Mutating a nanobody against a resolvase domain

The starting design is a nanobody modelled against the N-terminal domain of a resolvase from Pseudomonadota.

Target: MANQRIGYVRVSSLNQNPERQLDGIKLDKVFTDKASARNTNRPQLQAALNHIRSGDTLIVHSMDRLARNVEDMVKLVREMNDRGVSVNSLRRI

Starting nanobody: QVQLVETGGGLVQPGGSLRLSCTASGFTSGTPLLTWYRQAPGKQRELVAVIFWDEGDTNYTDSVRGRFTISRDNTKNMVYLQMNSLKPEDTAVYYCNVGSPESWGQGTQVTVSS

Computed backbone of the complex, before any changes:
Amino acid sequence: MANQRIGYVRVSSLNQNPERQLDGIKLDKVFTDKASARNTNRPQLQAALNHIRSGDTLIVHSMDRLARNVEDMVKLVREMNDRGVSVNSLRRI
Amino acid sequence: QVQLVETGGGLVQPGGSLRLSCTASGFTSGTPLLTWYRQAPGKQRELVAVIFWDEGDTNYTDSVRGRFTISRDNTKNMVYLQMNSLKPEDTAVYYCNVGSPESWGQGTQVTVSS
């Protein structure tokens, strides 16, 4: 089975096309969380992490979409790397 | 194995600046993030800053945001931490971590004291 490219998107409104945050990238599946006031849950991120396998790539627009704080973001990326999963951001310098 | 060498620590007065350097042998194209951590006496090691090697994204803990800058020299396999406006609470041993979360160097001591 080929390695998959899995997108994760967090948006403030579902009336937008969430895949446009990741335009220009070929993706096998996209998981989208809806941001709301005071909602810190990321159930679709959890679903993405449960779907992803060793050799897959998790793609986000920027790394800060993965967690509320930098400590948790780094911990998550390290956990993915330990599972053999690459985490890539589309943000460029 | 990955070898990490931190340098640039020292004694500095409050409000001063230091630039830490990390040289790592064994960088690979698959290295996803490079970090600085610090450990003060009697405390757990804590994250300070992160840079993502390929994308160049940076981020910082709130206690250092706006004062510290992580950077990379793309020609020398070097990672830097520019520390400005230093405070006594920044006193710690500073470590870089690259390639593997279990790979730690000896660290470099930063002491901020009048």

Numbering is sequential along each chain, not by an antibody scheme. Every structure and outcome here comes from computation, not from an experiment.

The nanobody lies along a target helix. Its CDR1 residues Pro32 and Leu33, CDR2 residues Val50, Phe52 and Asn59, and framework residues Leu47 and Thr61 cover the stretch from target Val70 to Asn81. Asn97 in CDR3 hydrogen-bonds to target Arg78, while Glu55 and Asp57 in CDR2 reach the target strand at Ser89. Each round mutates the template, the best nanobody so far, and is judged against it.

1. Leu33 touches target Val77, Gly56 has no steady partner, and Asp57 bonds to target Ser89 beside Arg91. What do p.Leu33Ile, p.Gly56Lys and p.Asp57Val do to affinity? Prediction: they reduce it sharply. No reliable pose emerges, so the cause is unclear.

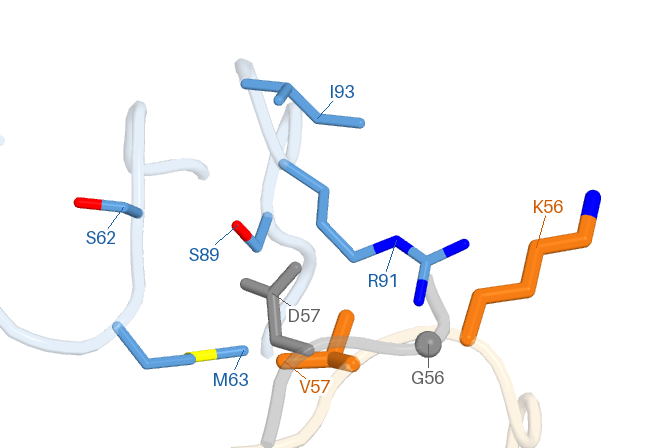
p.Asp57Val and p.Gly56Lys near target Ser89 and Arg91, with old side chains gray, new ones orange and target residues blue. Only one of the repeated predictions is pictured each time, with dashes for its possible hydrogen bonds; the text counts only contacts that most of the models share.

2. Pro32 rests against target Asn81. Is p.Pro32Leu worth pursuing? Prediction: not for binding, which is about unchanged. Leucine only grazes Asn81, suggesting that this contact contributes little.

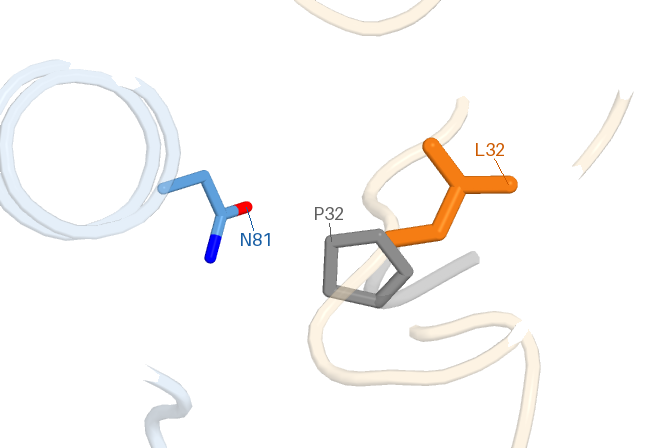
p.Pro32Leu beside target Asn81.

3. Asp57 hydrogen-bonds to target Ser89 and leans on Arg91. Does p.Asp57Gly raise binding? Prediction: it doesn't; binding is flat. Glycine loses the bond and only brushes Arg91, so aspartate apparently adds little in this template.

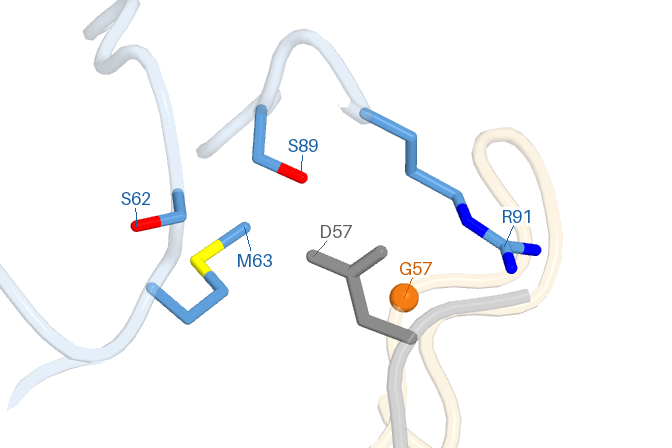
p.Asp57Gly near target Ser89 and Arg91.

4. Glu55 bonds to the backbone of target Ser89. Is p.Glu55Ser an improvement for binding? Prediction: yes, and it becomes the template. Serine merely skims target Arg92 and Ile93, while binder Thr31 gains a backbone hydrogen bond to target Asn81. A smaller side chain may let CDR2 settle more comfortably.

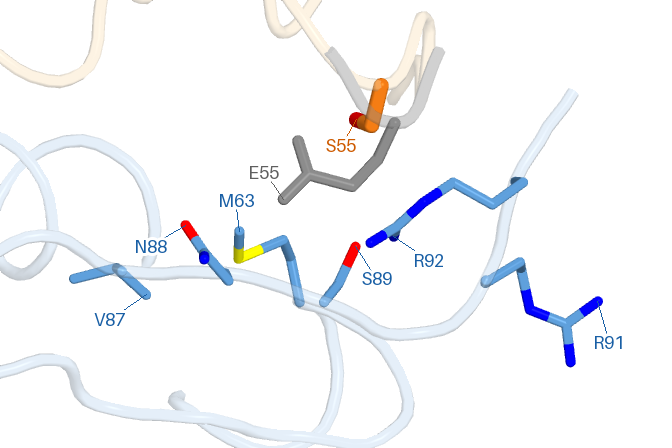
p.Glu55Ser near target Ser89 and Arg92.

5. Ser29 grazes target Asn81, Leu33 now contacts target Val74, Val77 and Arg78, and Asn59 touches target Val70. Do p.Ser29Trp, p.Leu33Ile and p.Asn59Phe make a stronger binder? Prediction: no, it binds about as well. Tryptophan finds no partner, isoleucine keeps leucine's contacts, and phenylalanine adds target Met63, Asp64 and Met73. Wider contact need not mean a better fit.

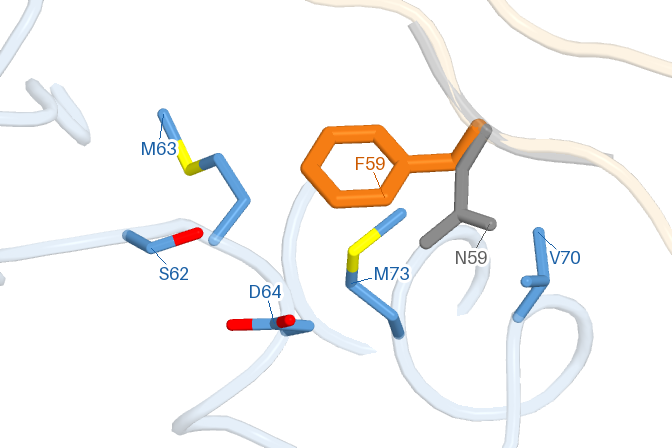
p.Asn59Phe among target Met63, Asp64, Val70 and Met73.

6. Thr31 bonds to target Asn81, Leu33 lies on the helix around target Val77, and Asn59 meets target Val70. What do p.Thr31Gln, p.Leu33Lys and p.Asn59Trp do to affinity? Prediction: they reduce it greatly, leaving no dependable pose. Lysine's charge plausibly suits the valines poorly, though the other mutations may contribute.

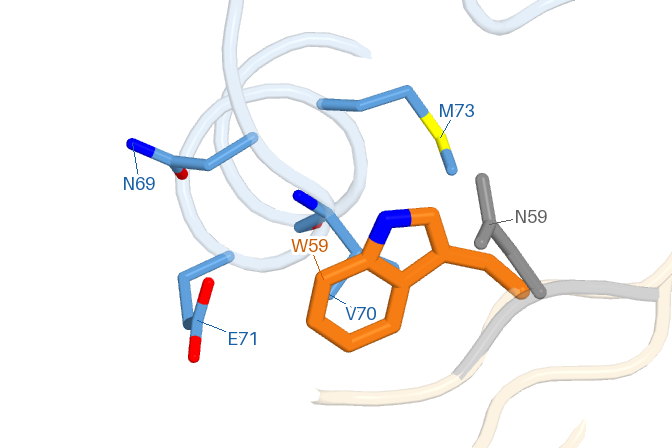
p.Asn59Trp, overlaid on the template's pose, near target Val70 and Met73.

7. Thr35 in CDR1 bonds to target Arg78, Phe52 nestles against target Met63, Met73 and Val77, and Gly56 is free. Are p.Thr35Asp, p.Phe52Ile and p.Gly56Met worth pursuing? Prediction: no, binding is far worse. The complex cannot be placed with confidence. Removing the ring from that hydrophobic patch is one possible cause.

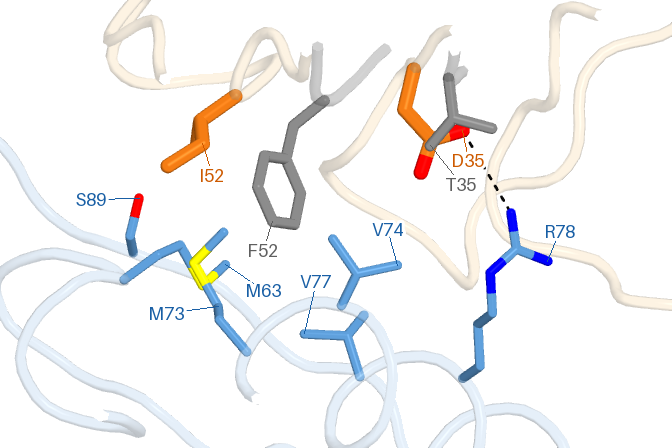
p.Phe52Ile and p.Thr35Asp near target Met63, Met73, Val77 and Arg78.

8. Asp57 bonds to target Ser89, while Ser100 and Glu102 in CDR3 have no steady partners. Do p.Asp57Glu, p.Ser100Glu and p.Glu102Thr raise binding? Prediction: they do, by a large margin, and all three enter the template. Glu57 keeps the Ser89 bond, adds one to the target Met63 backbone, and lies against Ser62, Met63 and Arg91. Binder Ser55 now pairs backbone to backbone with target Ile93. Glutamate's longer reach is the likely reason, since positions 100 and 102 still make no steady contact, but it is not isolated here.

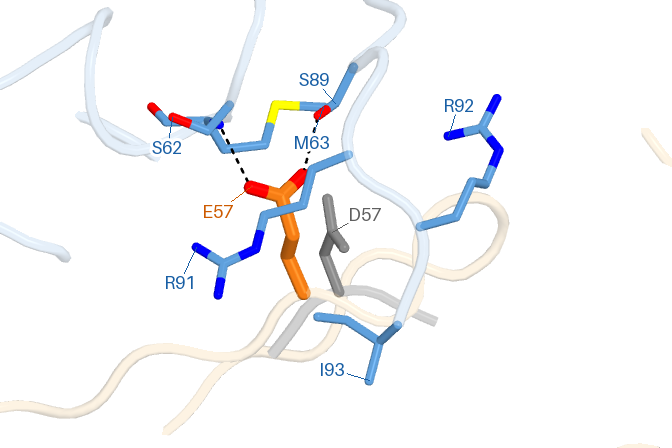
p.Asp57Glu among target Ser62, Met63, Ser89 and Arg91.

9. Leu33 touches target Val77, Thr35 meets target Val74 and bonds to Arg78, and Asp54 in CDR2 grazes target Arg92. Do p.Leu33Phe, p.Thr35Ile and p.Asp54Gln improve binding? Prediction: yes, and all three are carried forward. Phe33 spans target Val74, Val77 and Arg78; Ile35 keeps Val74 but gives up the hydrogen bond; Gln54 meets target Asn88 and bonds to the Ser89 backbone. Fuller hydrophobic cover and a longer polar side chain may both help.

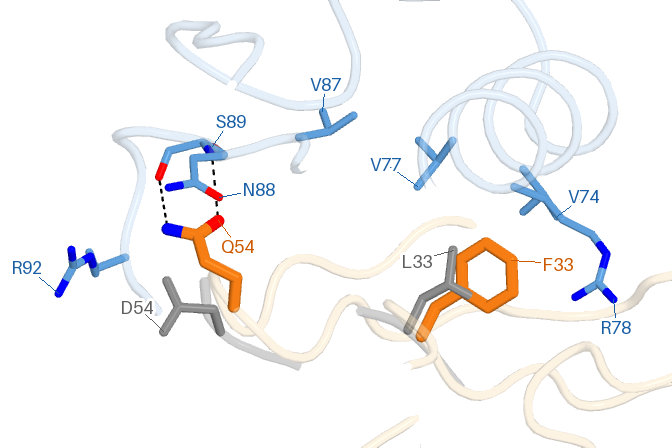
p.Leu33Phe and p.Asp54Gln with target Val74, Val77, Arg78, Asn88 and Ser89.

10. Pro32 contacts target Val77 and Asn81, Val50 sits against target Val70 and Val74, and the Gly99 backbone in CDR3 bonds to target Arg78. Do p.Pro32Asn, p.Val50Tyr and p.Gly99Trp make a stronger binder? Prediction: no, a much weaker one, with no credible pose. Large rings replacing small residues may crowd the helix.

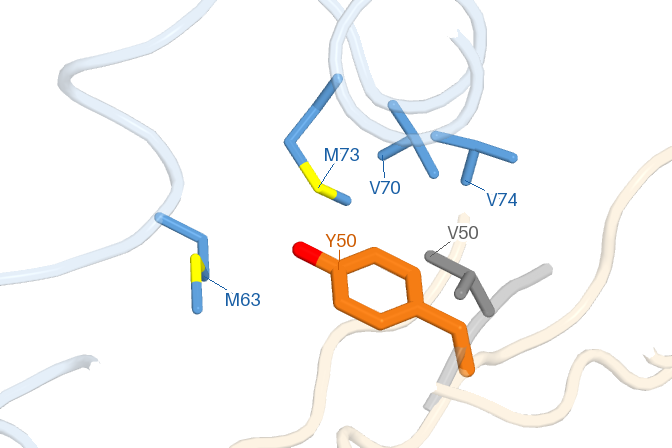
p.Val50Tyr near target Val70 and Val74.

11. Gly30 in CDR1 brushes target Asn81, Ser55 pairs with target Ile93, and Glu57 bridges target Met63 and Ser89. What do p.Gly30His, p.Ser55Trp and p.Glu57His do to affinity? Prediction: they reduce it steeply. His30 gains a backbone bond to Asn81 and Trp55 meets target Met63, Val87 and Arg92, but His57 only contacts Met63. The hydrogen bonds from binder positions 54, 55 and 57 vanish, probably outweighing the gains.

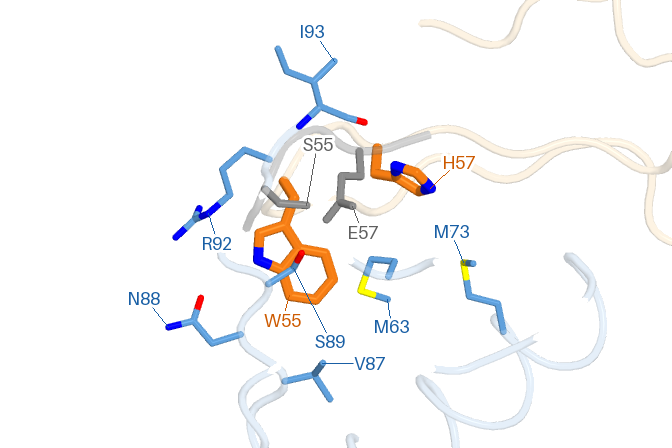
p.Glu57His and p.Ser55Trp near target Met63, Val87 and Arg92.

12. Phe33 covers the helix around target Val77, Asn59 touches target Val70 and Met73, and Val98 in CDR3 has no steady partner. Are p.Phe33Ser, p.Asn59Ser and p.Val98Thr worth pursuing? Prediction: no, binding is worse. Ser59 keeps its partners and Thr98 stays free, but Ser33 loses the helix, the likeliest cost.

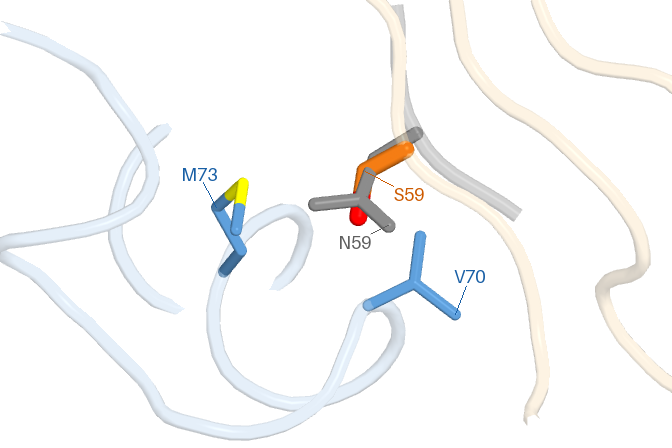
p.Asn59Ser beside target Val70 and Met73.

13. Glu57 bonds to target Ser89 and the Met63 backbone. Does p.Glu57Val raise binding? Prediction: it doesn't; it lowers it drastically. Valine touches target Met63 and Arg92 but has no polar tip, and binder Gln54 and Ser55 lose their hydrogen bonds too. Glutamate seems to hold this loop in place.

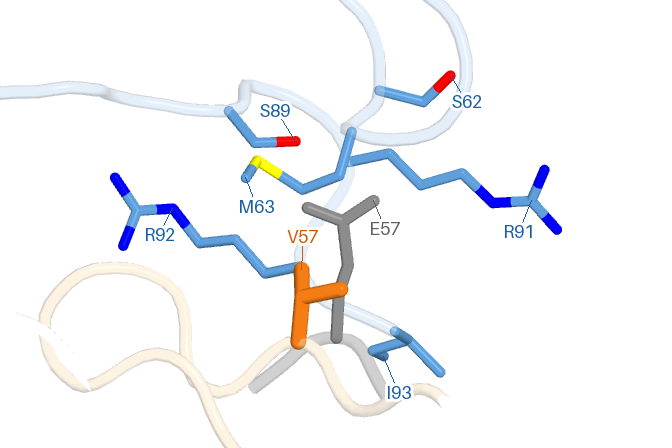
p.Glu57Val near target Met63, Ser89 and Arg92.

14. Trp53 in CDR2 has no steady target contact, while the backbones of Ser55 and Gly99 bond to target Ile93 and Arg78, respectively. Do p.Trp53Thr, p.Ser55Thr and p.Gly99Asn improve binding? Prediction: no, they are a step backward. Both bonds survive and Thr55 meets target Asn88, but binder Gln54 loses its bond to target Ser89, and binder Thr61 its bond to target Glu71. A small shift in seating may be responsible.

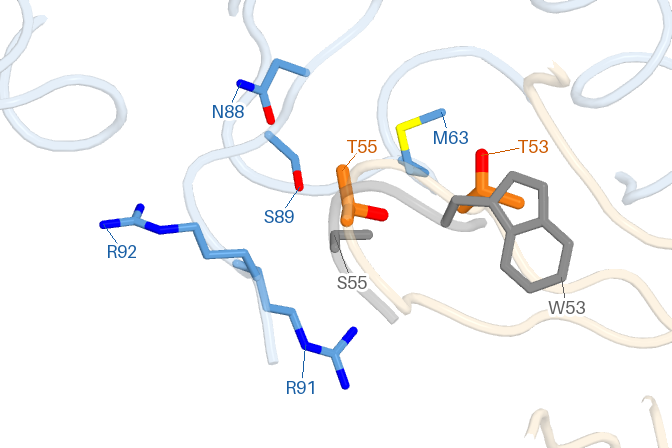
p.Ser55Thr and p.Trp53Thr near target Asn88 and Ser89.

15. Ile35 rests against target Val74. Does p.Ile35Val make a stronger binder? Prediction: no, it binds about as well. Valine keeps that contact, so either branched hydrophobic residue appears adequate.

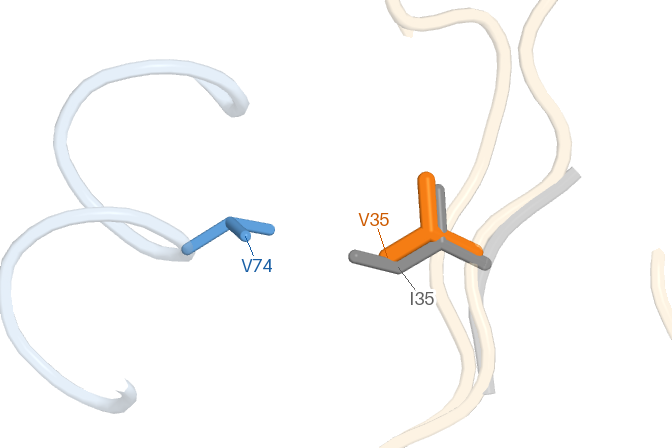
p.Ile35Val beside target Val74.

16. Besides its hydrogen bonds, Glu57 lies against target Ser62, Met63, Arg91 and Ile93. What does p.Glu57Asp do to affinity? Prediction: it reduces it. Aspartate keeps the bonds but loses Ser62 and Ile93, and binder Ser55 no longer pairs with Ile93. With charge unchanged, length seems to matter.

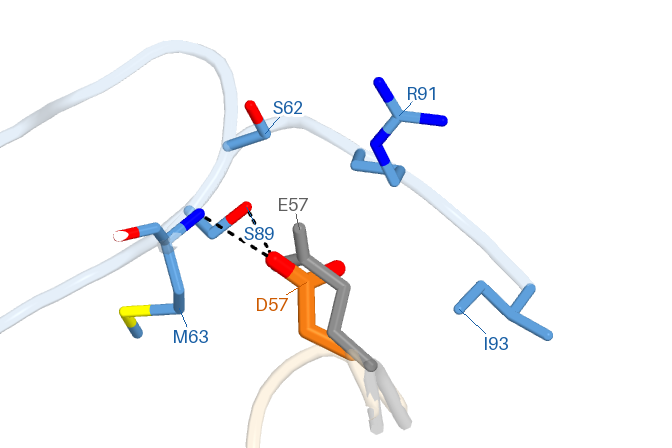
p.Glu57Asp among target Ser62, Met63, Ser89, Arg91 and Ile93.

17. Phe33 lies across the target helix, Gln54 engages target Asn88 and Ser89, and Gly56 skims target Ile93. Are p.Phe33Met, p.Gln54Ala and p.Gly56Asp worth pursuing? Prediction: no, binding is worse. Met33 and Asp56 keep their predecessors' contacts, but Ala54 has none, and the Ser55 pairing with Ile93 disappears. A looser hold on the strand may explain it.

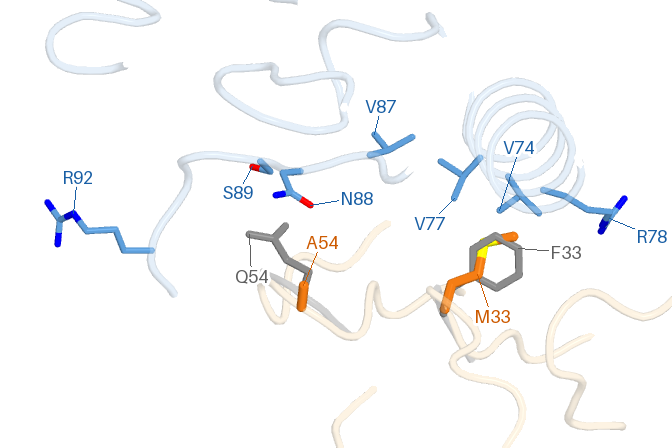
p.Phe33Met and p.Gln54Ala with target Val74, Val77, Asn88 and Ser89.

18. Phe33 and Val50 flank target Val74, and Ser55 pairs with target Ile93. Do p.Phe33Pro, p.Val50Lys and p.Ser55Leu raise binding? Prediction: they don't; they lower it severely, and no trustworthy pose remains. Proline may distort CDR1, and lysine would put a charge against the target's valines.

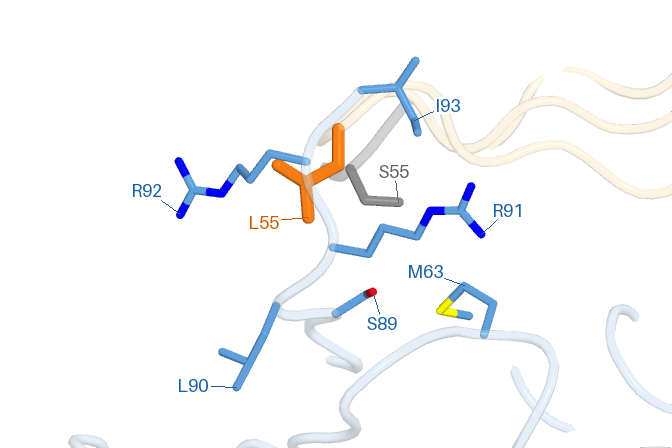
p.Ser55Leu, overlaid on the template's pose, near target Arg92 and Ile93.

19. The Ser55 and Gly99 backbones bond to target Ile93 and Arg78, and Glu100 grazes Arg78. Do p.Ser55Thr, p.Gly99Asn and p.Glu100Asn improve binding? Prediction: no, they are a large step backward. Thr55 adds contacts with target Ser89, Arg91 and Arg92, Asn99 bonds to target Asn81, and Asn100 to target Asp82. However, binder Pro32 leaves the helix and Phe33 loses Arg78. The new bonds may come at the expense of CDR1 packing, and losing a negative charge near Arg78 could also hurt.

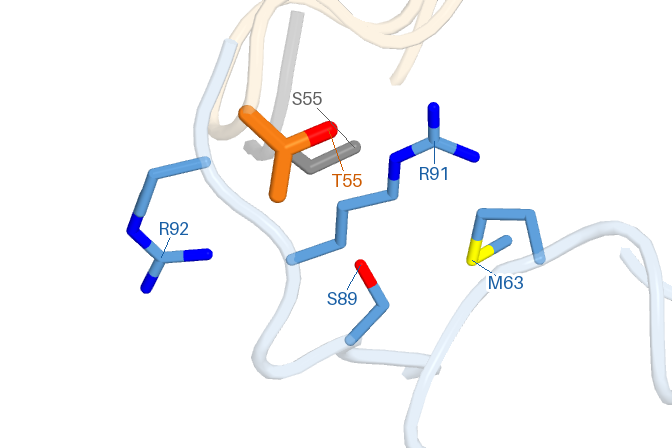
p.Ser55Thr near target Ser89, Arg91 and Arg92.

The best design is the round 9 template, combining the mutations of rounds 4, 8 and 9. It has a confidently modelled interface and is predicted to bind far better than the start.

Final nanobody: QVQLVETGGGLVQPGGSLRLSCTASGFTSGTPFLIWYRQAPGKQRELVAVIFWQSGETNYTDSVRGRFTISRDNTKNMVYLQMNSLKPEDTAVYYCNVGEPTSWGQGTQVTVSS

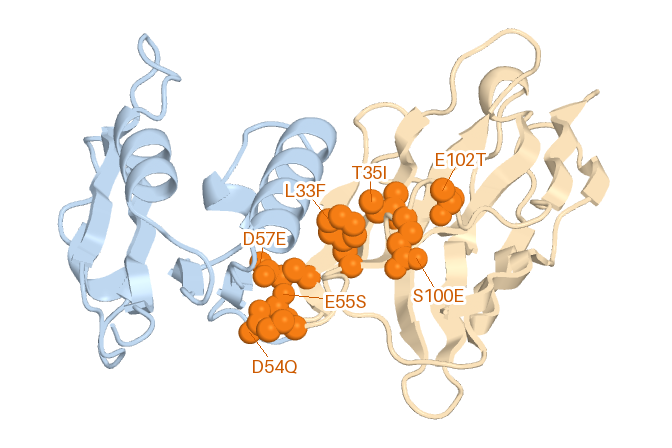
The final complex, target pale blue and nanobody pale orange, with side chains that differ from the start as orange spheres.

Against the target helix, the predictions favor hydrophobic cover of Val70, Met73, Val74 and Val77. The binder supplies it through Phe33, Leu47, Val50, Phe52 and isoleucine or valine at 35, although most of these are not tested singly.

At the target strand and nearby loops, they favor polar side chains of suitable length. Binder Glu57 has the clearest support, bridging target Ser89 and the Met63 backbone. Gln54 reaches the Ser89 backbone, and a small Ser55 accompanies backbone pairing with target Ile93.

The predictions argue against shortening Glu57 or removing its carboxylate. Less certainly, because these mutations come in groups, they disfavor lysine or serine at binder position 33, bulk or charge at 50, loss of the Phe52 ring, and enlarging Ser55 or Gly99.